# Fitting a Nanobody to a Molluscan Fatty-Acid Binding Protein

The surface covered by this nanobody consists mainly of a helix and neighbouring loops, where hydrophobic and polar side chains lie side by side. It belongs to a molluscan protein containing a cytosolic fatty-acid binding domain. All structures and effects on binding described here come from computational prediction, not from laboratory measurement.

Target sequence: MAEKFVGHWKLEKSDNFDEYMKSMGVNVILRKVGNSITNYEEIRVDGDNWEIYITSTFKNQTLKFKLGEEIDETTMDGRKCKSTFTFEDNKLIQIQKGIKSGECDSHMARHIEGDDTLICTFRNIQKDIATVRTFKRYTP

Starting nanobody: QVQLVESGGGLVQPGGRLRLSCAASGFKESPEVSQWYRQSPGTERELVAAIAGPEPRPDYGDSVKGRFTISRDNAKTTVYLEMNSLKPEDTATYYCSALHRKVFYWGRGTQVTVSS

In silico complex, binder last:
Amino acid sequence: MAEKFVGHWKLEKSDNFDEYMKSMGVNVILRKVGNSITNYEEIRVDGDNWEIYITSTFKNQTLKFKLGEEIDETTMDGRKCKSTFTFEDNKLIQIQKGIKSGECDSHMARHIEGDDTLICTFRNIQKDIATVRTFKRYTP
Amino acid sequence: QVQLVESGGGLVQPGGRLRLSCAASGFKESPEVSQWYRQSPGTERELVAAIAGPEPRPDYGDSVKGRFTISRDNAKTTVYLEMNSLKPEDTATYYCSALHRKVFYWGRGTQVTVSS
Repeated sequence: MAEKFVGHWKLEKSDNFDEYMKSMGVNVILRKVGNSITNYEEIRVDGDNWEIYITSTFKNQTLKFKLGEEIDETTMDGRKCKSTFTFEDNKLIQIQKGIKSGECDSHMARHIEGDDTLICTFRNIQKDIATVRTFKRYTP
Repeated sequence: QVQLVESGGGLVQPGGRLRLSCAASGFKESPEVSQWYRQSPGTERELVAAIAGPEPRPDYGDSVKGRFTISRDNAKTTVYLEMNSLKPEDTATYYCSALHRKVFYWGRGTQVTVSS
């Protein structure tokens, strides 16, 4: 249920994140930045309207979207993308499409395990390289 | 404590040149990564340039490639942004950032305005 996503989440662990970023064309300089960031997400849900407030030790980002409607997104590493979010099988699915010719796309799935764990699985669609990032619920 | 202070901003005509400096104090060694970001009103901060050690080559945002050059004087812990062929679209507040020992630092920014 989408209600389980609501709340405050702190990044606890990242598996294969450097290889995922490399596959997405992120250079080694920006991967050093990405690998050093501690992320927090605050998720709010109102029907089909979602807000994800991403805060970090580096800089902040807000994603506001309606399920099924494409938005413009700039990634933390500066890539401009088109993203569409859907909710399927108790997962929030984001398809993040690269704008420039030759850029890869990402399938980004978020799901809840138990009551307190948010699992983010980000997959380069063209190269089939994935990262798993684990967040824990916390009280701010 | 660590501080980053940007300077060199100002008003310049299209096609003009500016050099931004980011003076760092409180670092005992060069930061792992030094960066320039910029932000116009109503937009998100965007990457302009990033530099790490002698390798790899610096990285640049697409809109500034070929026009801007980032460099770093490690002896003085100073980061520069040489801006050539400036366009009205380059008008923004420019921010210096550094990654050092897992901590990110930001300056307060310097304004660059490109206008006739």

Residues are numbered sequentially along each chain, without an antibody numbering scheme. Initially, the binder's first two complementarity-determining regions, CDR1 and CDR2, meet the target helix around Ile29. CDR3 spans target Ser36 and the loop bearing Thr57 and Phe58. Each variant is made from the baseline, the best design so far, and compared with it.

## 1. Binder position 53

The predicted change in binding for isoleucine in place of Gly53 is negligible. This CDR2 glycine has no stable target contact, and isoleucine only grazes target Lys32. Binder Glu55 replaces Pro56 against target Val28 and Ile29, apparently an even exchange. The starting design remains the baseline.

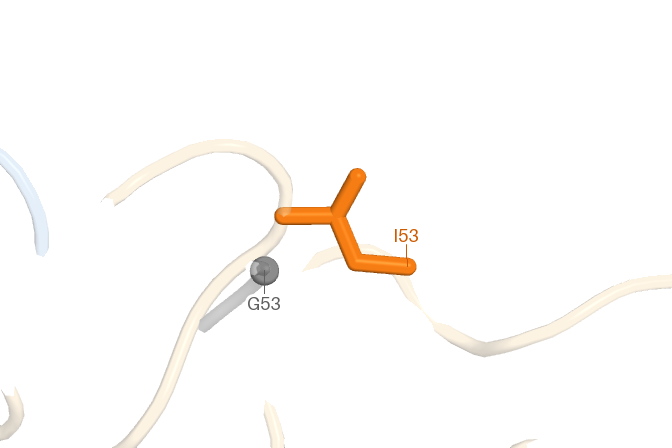
Isoleucine (orange) in place of Gly53 (gray), with no target residue (blue in close-ups) near enough to be drawn. These views use one predicted model apiece and draw its polar contacts as dashes; the text follows the consensus of the predictions, so the two can differ.

## 2. Binder positions 52, 102 and 104

With aspartate in place of Ala52, arginine in place of Lys102 and valine in place of Phe104, the binder is predicted to hold the target far more firmly. In CDR2, Asp52 keeps alanine's contact with target Ile29 and adds a salt bridge to target Lys32. In CDR3, Arg102 rests against target Ser36 and hydrogen-bonds to its backbone, where lysine only brushed that residue.

Val104 gives up phenylalanine's contacts with target Val33, Ser36 and Ile37, but stays against Thr57 and Phe58 and gains a backbone hydrogen bond to Thr57. Binder Val103 and Trp106 also engage that threonine, suggesting that the smaller side chain lets CDR3 settle against the loop. Elsewhere, binder Ala50 meets target Ile29, while binder Leu47 and Pro56 leave the helix. No single change can take the credit, and all three enter the new baseline.

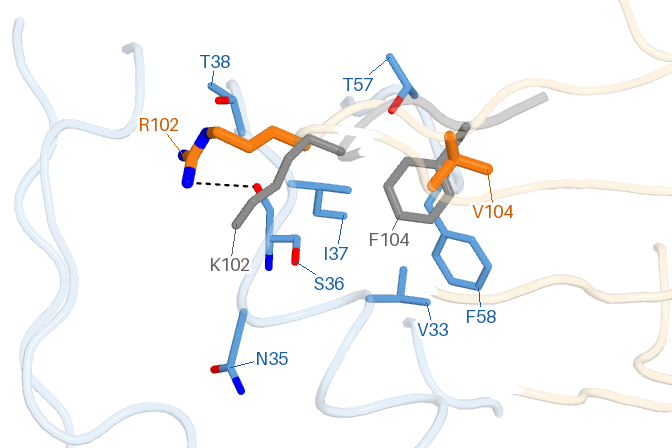
Valine in place of Phe104 and arginine in place of Lys102, near target Ser36, Thr57 and Phe58.

## 3. Binder position 102

With lysine in place of Arg102, predicted affinity holds about steady. Lysine still lies against target Ser36 but lacks the hydrogen bond to its backbone. That bond therefore seems dispensable, and the preceding gain probably owes more to the other two changes. The baseline keeps arginine.

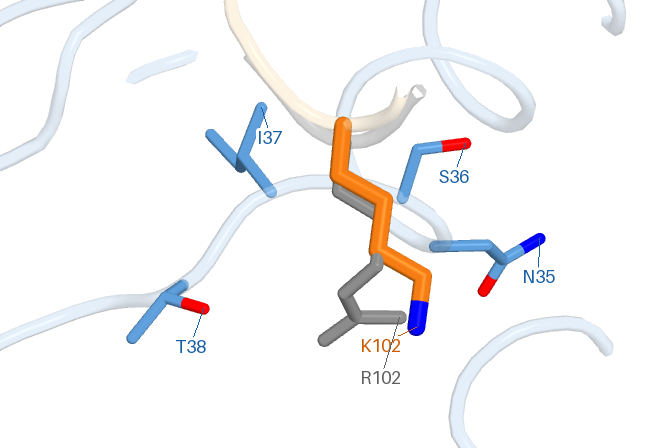
Lysine in place of Arg102, beside target Asn35 through Thr38.

## 4. Binder position 104

With serine in place of Val104, the binder is expected to grip the target far worse. The backbone hydrogen bond to target Thr57 and the contact with Phe58 survive, but packing against Thr57 disappears. Small, polar serine probably cannot supply valine's hydrophobic surface, and valine stays.

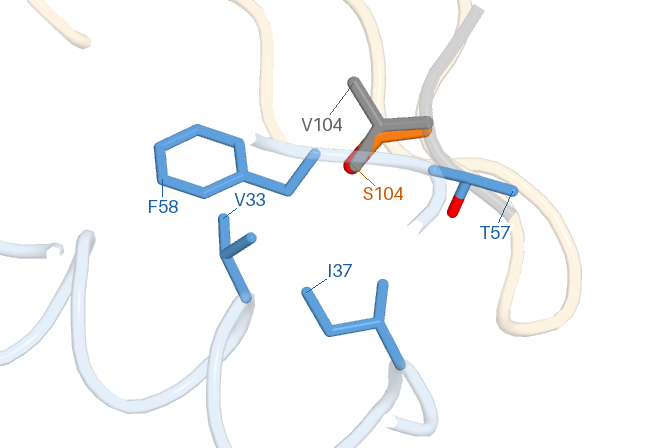
Serine in place of Val104, among target Val33, Ile37, Thr57 and Phe58.

## 5. Binder position 103

The predicted effect of tryptophan in place of Val103 is a decrease in binding. Both side chains lie against target Thr57, and binder Arg102 even gains a hydrogen bond to target Thr38. These contacts do not explain the loss, although the bulky ring may be awkward within CDR3. The change is dropped.

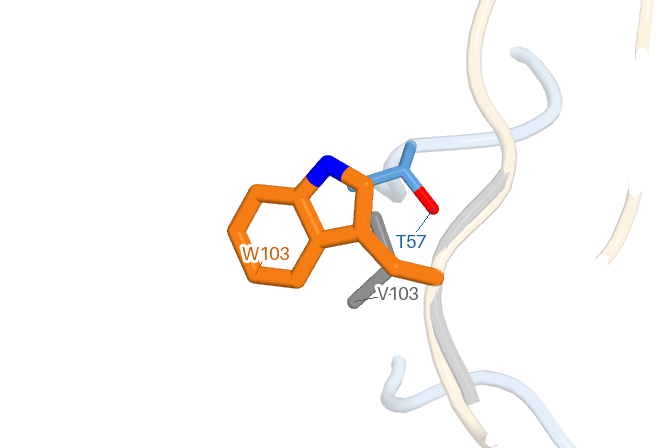
Tryptophan in place of Val103, beside target Thr57.

## 6. Binder position 104

With asparagine in place of Val104, the modelled binder holds the target far less firmly. Asparagine preserves the backbone hydrogen bond to target Thr57 and touches both Thr57 and Phe58. As with serine, the likely cost is polarity: an amide sheds water at a price that nonpolar neighbours cannot repay. Valine is retained.

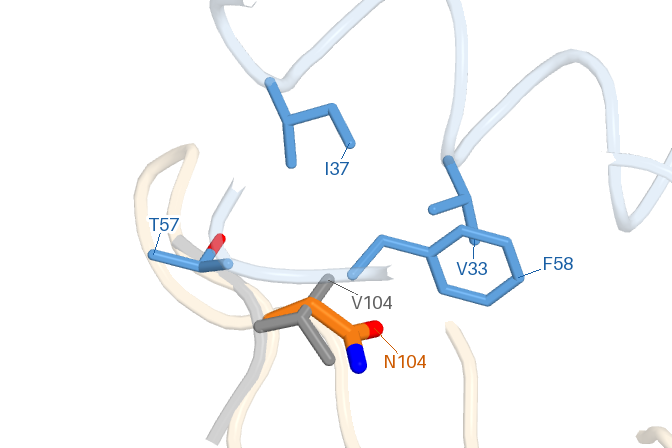
Asparagine in place of Val104, among target Val33, Ile37, Thr57 and Phe58.

## 7. Binder position 33

With lysine in place of binder Val33, predicted affinity goes down sharply. This CDR1 valine sits against Ile29, Lys32 and Val33 of the target helix. The variant cannot be placed reliably, but a long, positive side chain plausibly suits neither the hydrophobic patch nor the target's lysine. The baseline stands.

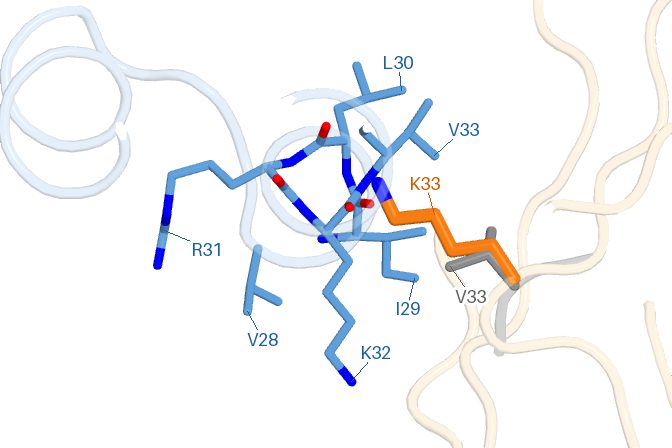
Lysine in place of binder Val33, overlaid on the baseline pose beside target Val28 through Val33.

## 8. Binder positions 52, 102 and 103

With glutamine in place of both Asp52 and Arg102, and tyrosine in place of Val103, the binder is predicted to grip worse. Gln52 still touches target Ile29 but cannot form the salt bridge to Lys32. Gln102 loses the hydrogen bond to target Ser36, and both new CDR3 residues merely skim the surface. Binder Leu99 gains contact with target Lys32. Any of the losses could be responsible, and the variant is set aside.

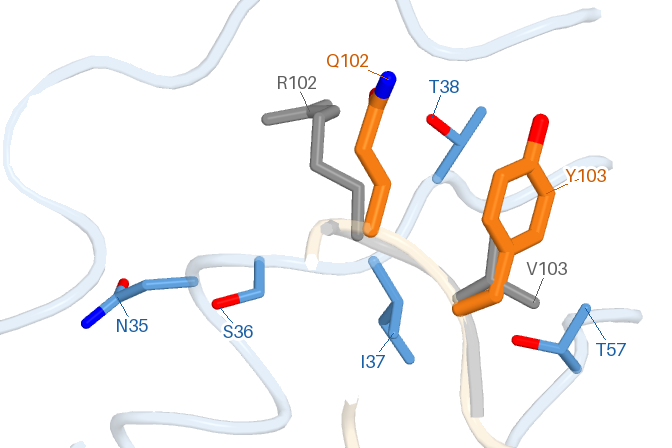
Glutamine in place of Arg102 and tyrosine in place of Val103, near target Ser36, Thr38 and Thr57.

## 9. Binder positions 52, 99 and 104

For asparagine in place of Asp52, proline in place of Leu99 and threonine in place of Val104, the computed change in binding is a large decrease. No dependable arrangement emerges. Asparagine removes the charge facing target Lys32, proline may distort CDR3 where leucine covered target Val33 and Ser36, and threonine adds polarity beside target Phe58. These possible causes cannot be separated, and none of the changes is kept.

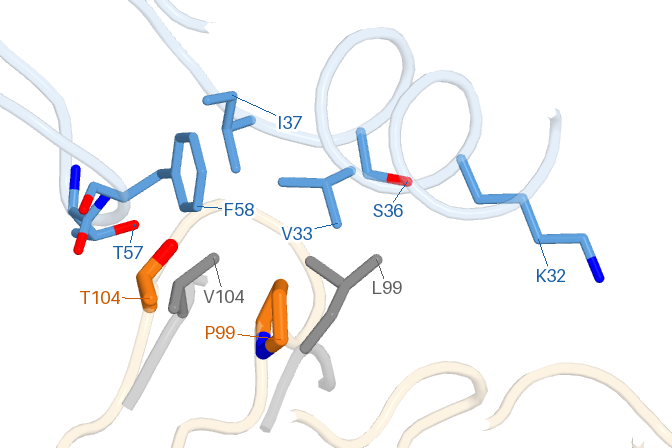
Threonine in place of Val104 and proline in place of Leu99, overlaid on the baseline pose near target Val33, Ser36 and Phe58.

## 10. Binder positions 33, 52 and 102

With phenylalanine in place of Val33, valine in place of Asp52 and threonine in place of Arg102, the binder is expected to hold the target far less firmly. Its placement is uncertain. Crowding at the helix, loss of the salt bridge to target Lys32 and a shorter reach toward target Ser36 may each contribute. The baseline is unchanged.

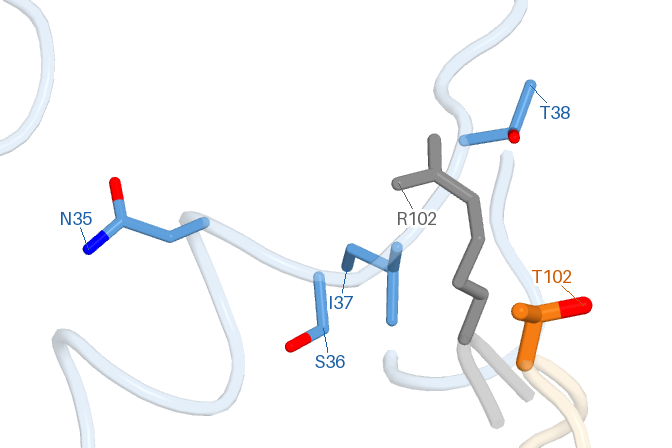
Threonine in place of Arg102, overlaid on the baseline pose beside target Asn35 through Thr38.

## 11. Binder position 102

With phenylalanine in place of Arg102, computed affinity falls steeply. The ring touches target Ser36 without hydrogen-bonding to its backbone. Lysine also lacks that bond yet is tolerated, so the position probably favors a flexible, positively charged side chain over a rigid, nonpolar one. Arginine remains.

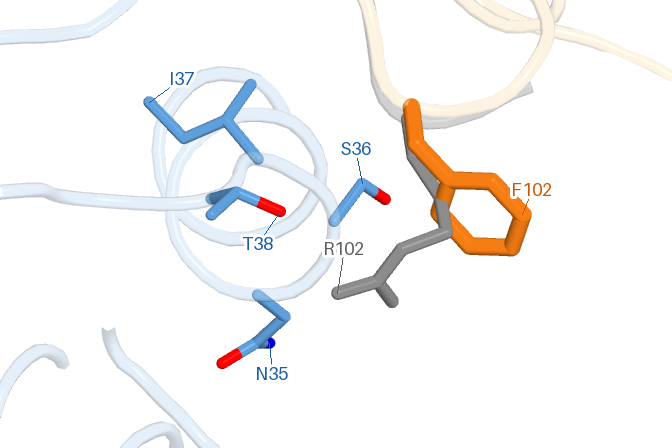
Phenylalanine in place of Arg102, beside target Asn35 through Thr38.

## 12. Binder positions 57, 59 and 99

With tyrosine in place of Arg57, glutamate in place of Asp59 and isoleucine in place of Leu99, the modelled grip is far worse. In the baseline's CDR2, Arg57 grazes target Ile29 and Asp59 hydrogen-bonds to target Asn27. A longer acid there, or altered branching at position 99, might spoil the fit, but the variant's contacts are too uncertain to tell. It is discarded.

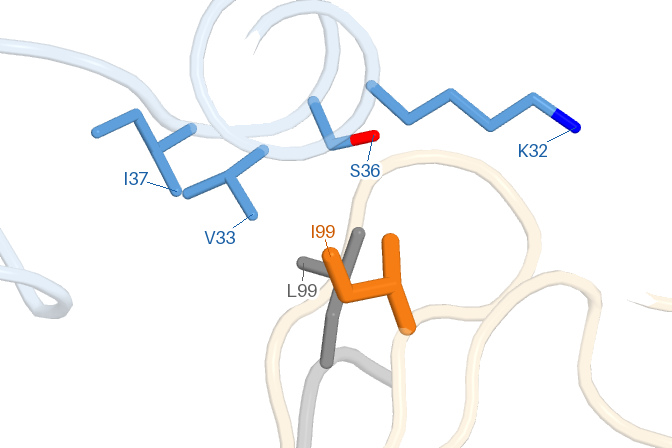
Isoleucine in place of Leu99, near target Lys32, Val33, Ser36 and Ile37.

## 13. Binder position 33

The predicted effect of serine in place of binder Val33 is weaker binding. Valine's contacts with target Ile29, Lys32 and Val33 vanish, although binder Gln35 now reaches target Ile29 and binder Leu99 reaches target Lys32. Together with the lysine variant, this suggests a need for compact hydrophobic bulk. Valine stays.

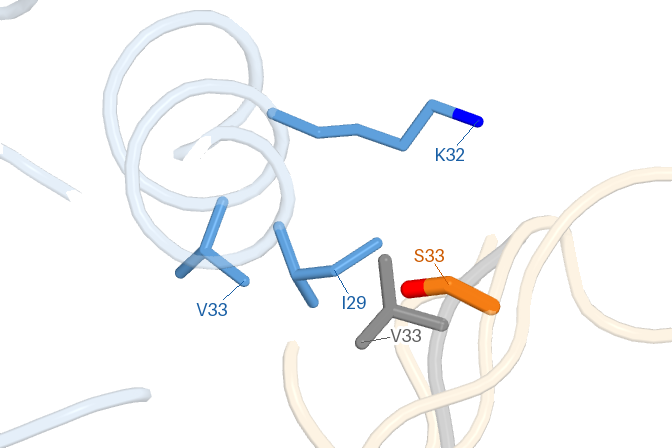
Serine in place of binder Val33, facing target Ile29, Lys32 and Val33.

## 14. Binder positions 51, 52 and 99

With valine in place of Ile51, glutamine in place of Asp52 and methionine in place of Leu99, the binder is predicted to hold the target less firmly. Position 51 scarcely reaches target Ile29 either way, and methionine adds target Lys32 to leucine's contacts. Gln52 again forfeits the salt bridge, a plausible cause that this variant does not isolate. The baseline stands.

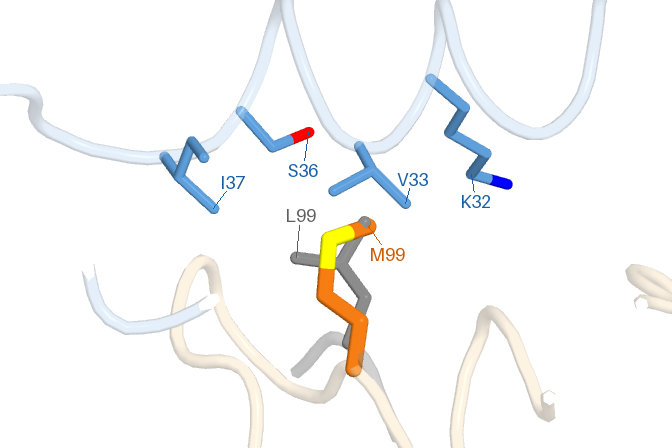
Methionine in place of Leu99, near target Lys32, Val33, Ser36 and Ile37.

## 15. Binder positions 51, 59 and 99

With glutamine in place of Ile51 and tyrosine in place of both Asp59 and Leu99, expected affinity drops greatly. No trustworthy complex results. The large rings may disturb the baseline's contacts with target Asn27, Val33 and Ser36, while glutamine could unsettle CDR2 itself. Nothing is carried forward.

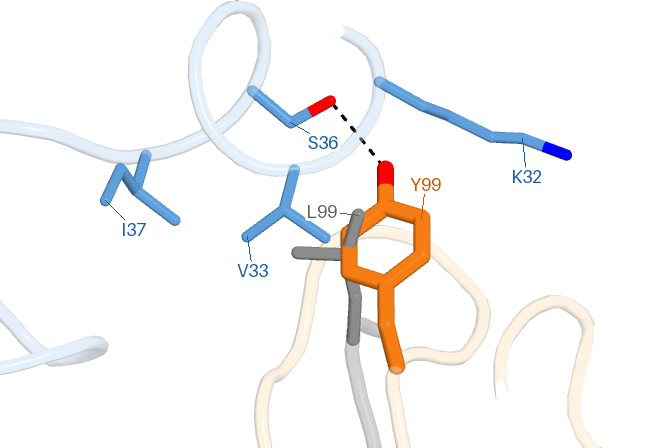
Tyrosine in place of Leu99, near target Lys32, Val33, Ser36 and Ile37.

## 16. Binder positions 52, 59 and 104

With asparagine in place of Asp52, glycine in place of Asp59 and leucine in place of Val104, the binder is predicted to grip far worse. Its position on the target is unresolved. The acids that met target Lys32 and Asn27 are gone, and leucine may fit less snugly by target Thr57, though its own effect is unknown. The baseline is retained.

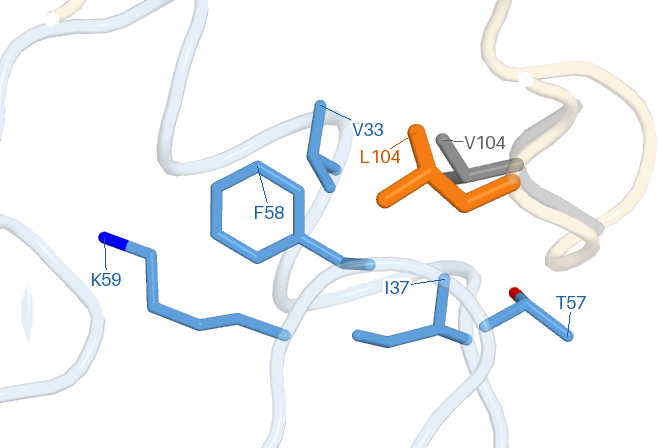
Leucine in place of Val104, overlaid on the baseline pose near target Ile37, Thr57 and Phe58.

## 17. Binder position 50

For lysine in place of Ala50, the computed change in binding is a large decrease. This CDR2 alanine lies against target Ile29, and the variant has no reliable binding geometry. The site probably lacks room for a long, charged side chain, and alanine stays.

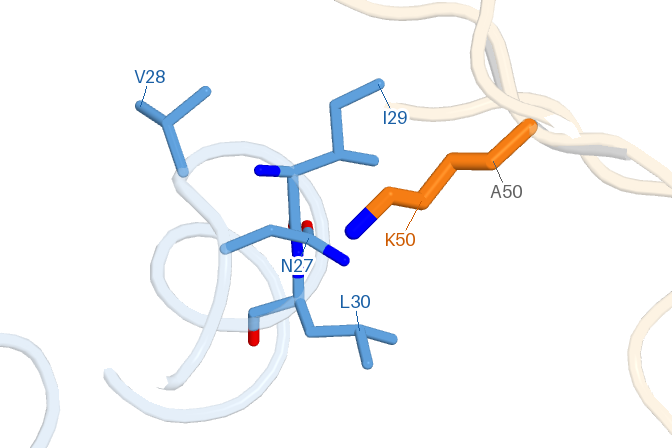
Lysine in place of Ala50, overlaid on the baseline pose beside target Asn27 through Leu30.

## 18. Binder position 54

With aspartate in place of Pro54, the binder is predicted to hold the target more firmly. The CDR2 proline makes no lasting contact, whereas aspartate joins Asp52 in forming salt bridges with target Lys32. Binder Glu55 settles against target Val28 and Ile29, and binder Leu99 against target Lys32. Asp52 loses its contact with target Ile29, and Asp59 its hydrogen bond to target Asn27. The added charge pairing and packing appear to outweigh these losses, and the change is kept.

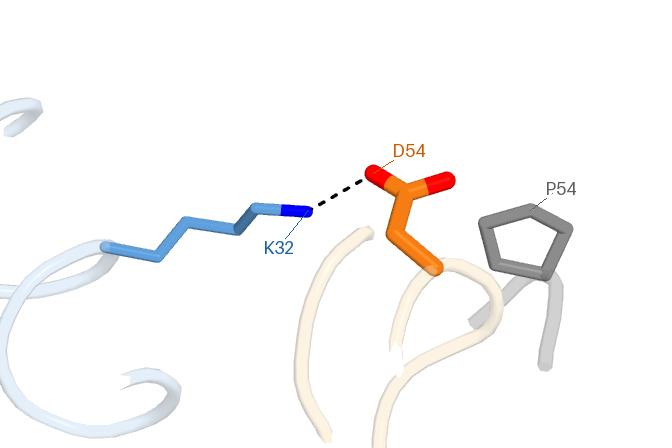
Aspartate in place of Pro54, beside target Lys32.

## What the target asks of a binder

The best design overall carries Asp52, Asp54, Arg102 and Val104. It is predicted to bind far better than the starting nanobody, and its interface is modelled with confidence.

Final sequence: QVQLVESGGGLVQPGGRLRLSCAASGFKESPEVSQWYRQSPGTERELVAAIDGDEPRPDYGDSVKGRFTISRDNAKTTVYLEMNSLKPEDTATYYCSALHRRVVYWGRGTQVTVSS

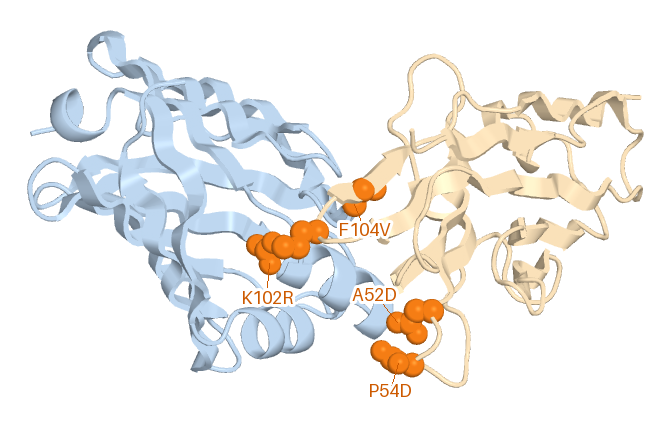
The final complex, with the target pale blue, the binder pale orange and side chains that differ from the start as orange spheres.

At the helix, the predictions favor acidic side chains at binder positions 52 and 54, paired with target Lys32, although only position 54 is tested alone. They also favor compact nonpolar residues, binder Val33 and Ala50, against target Ile29. Lysine at either position is very costly, and serine at position 33 less so.

Along the loops, the predictions favor valine at binder position 104 against target Thr57 and Phe58, and arginine or lysine at 102 beside target Ser36. Binder Leu99 and Asp59 seem worth preserving, though they change only in combinations, and framework Tyr37 and Trp106 cover target Phe58 without ever being varied. Within CDR3, the predictions argue against polar side chains at 104 and bulky aromatic rings at 102 or 103.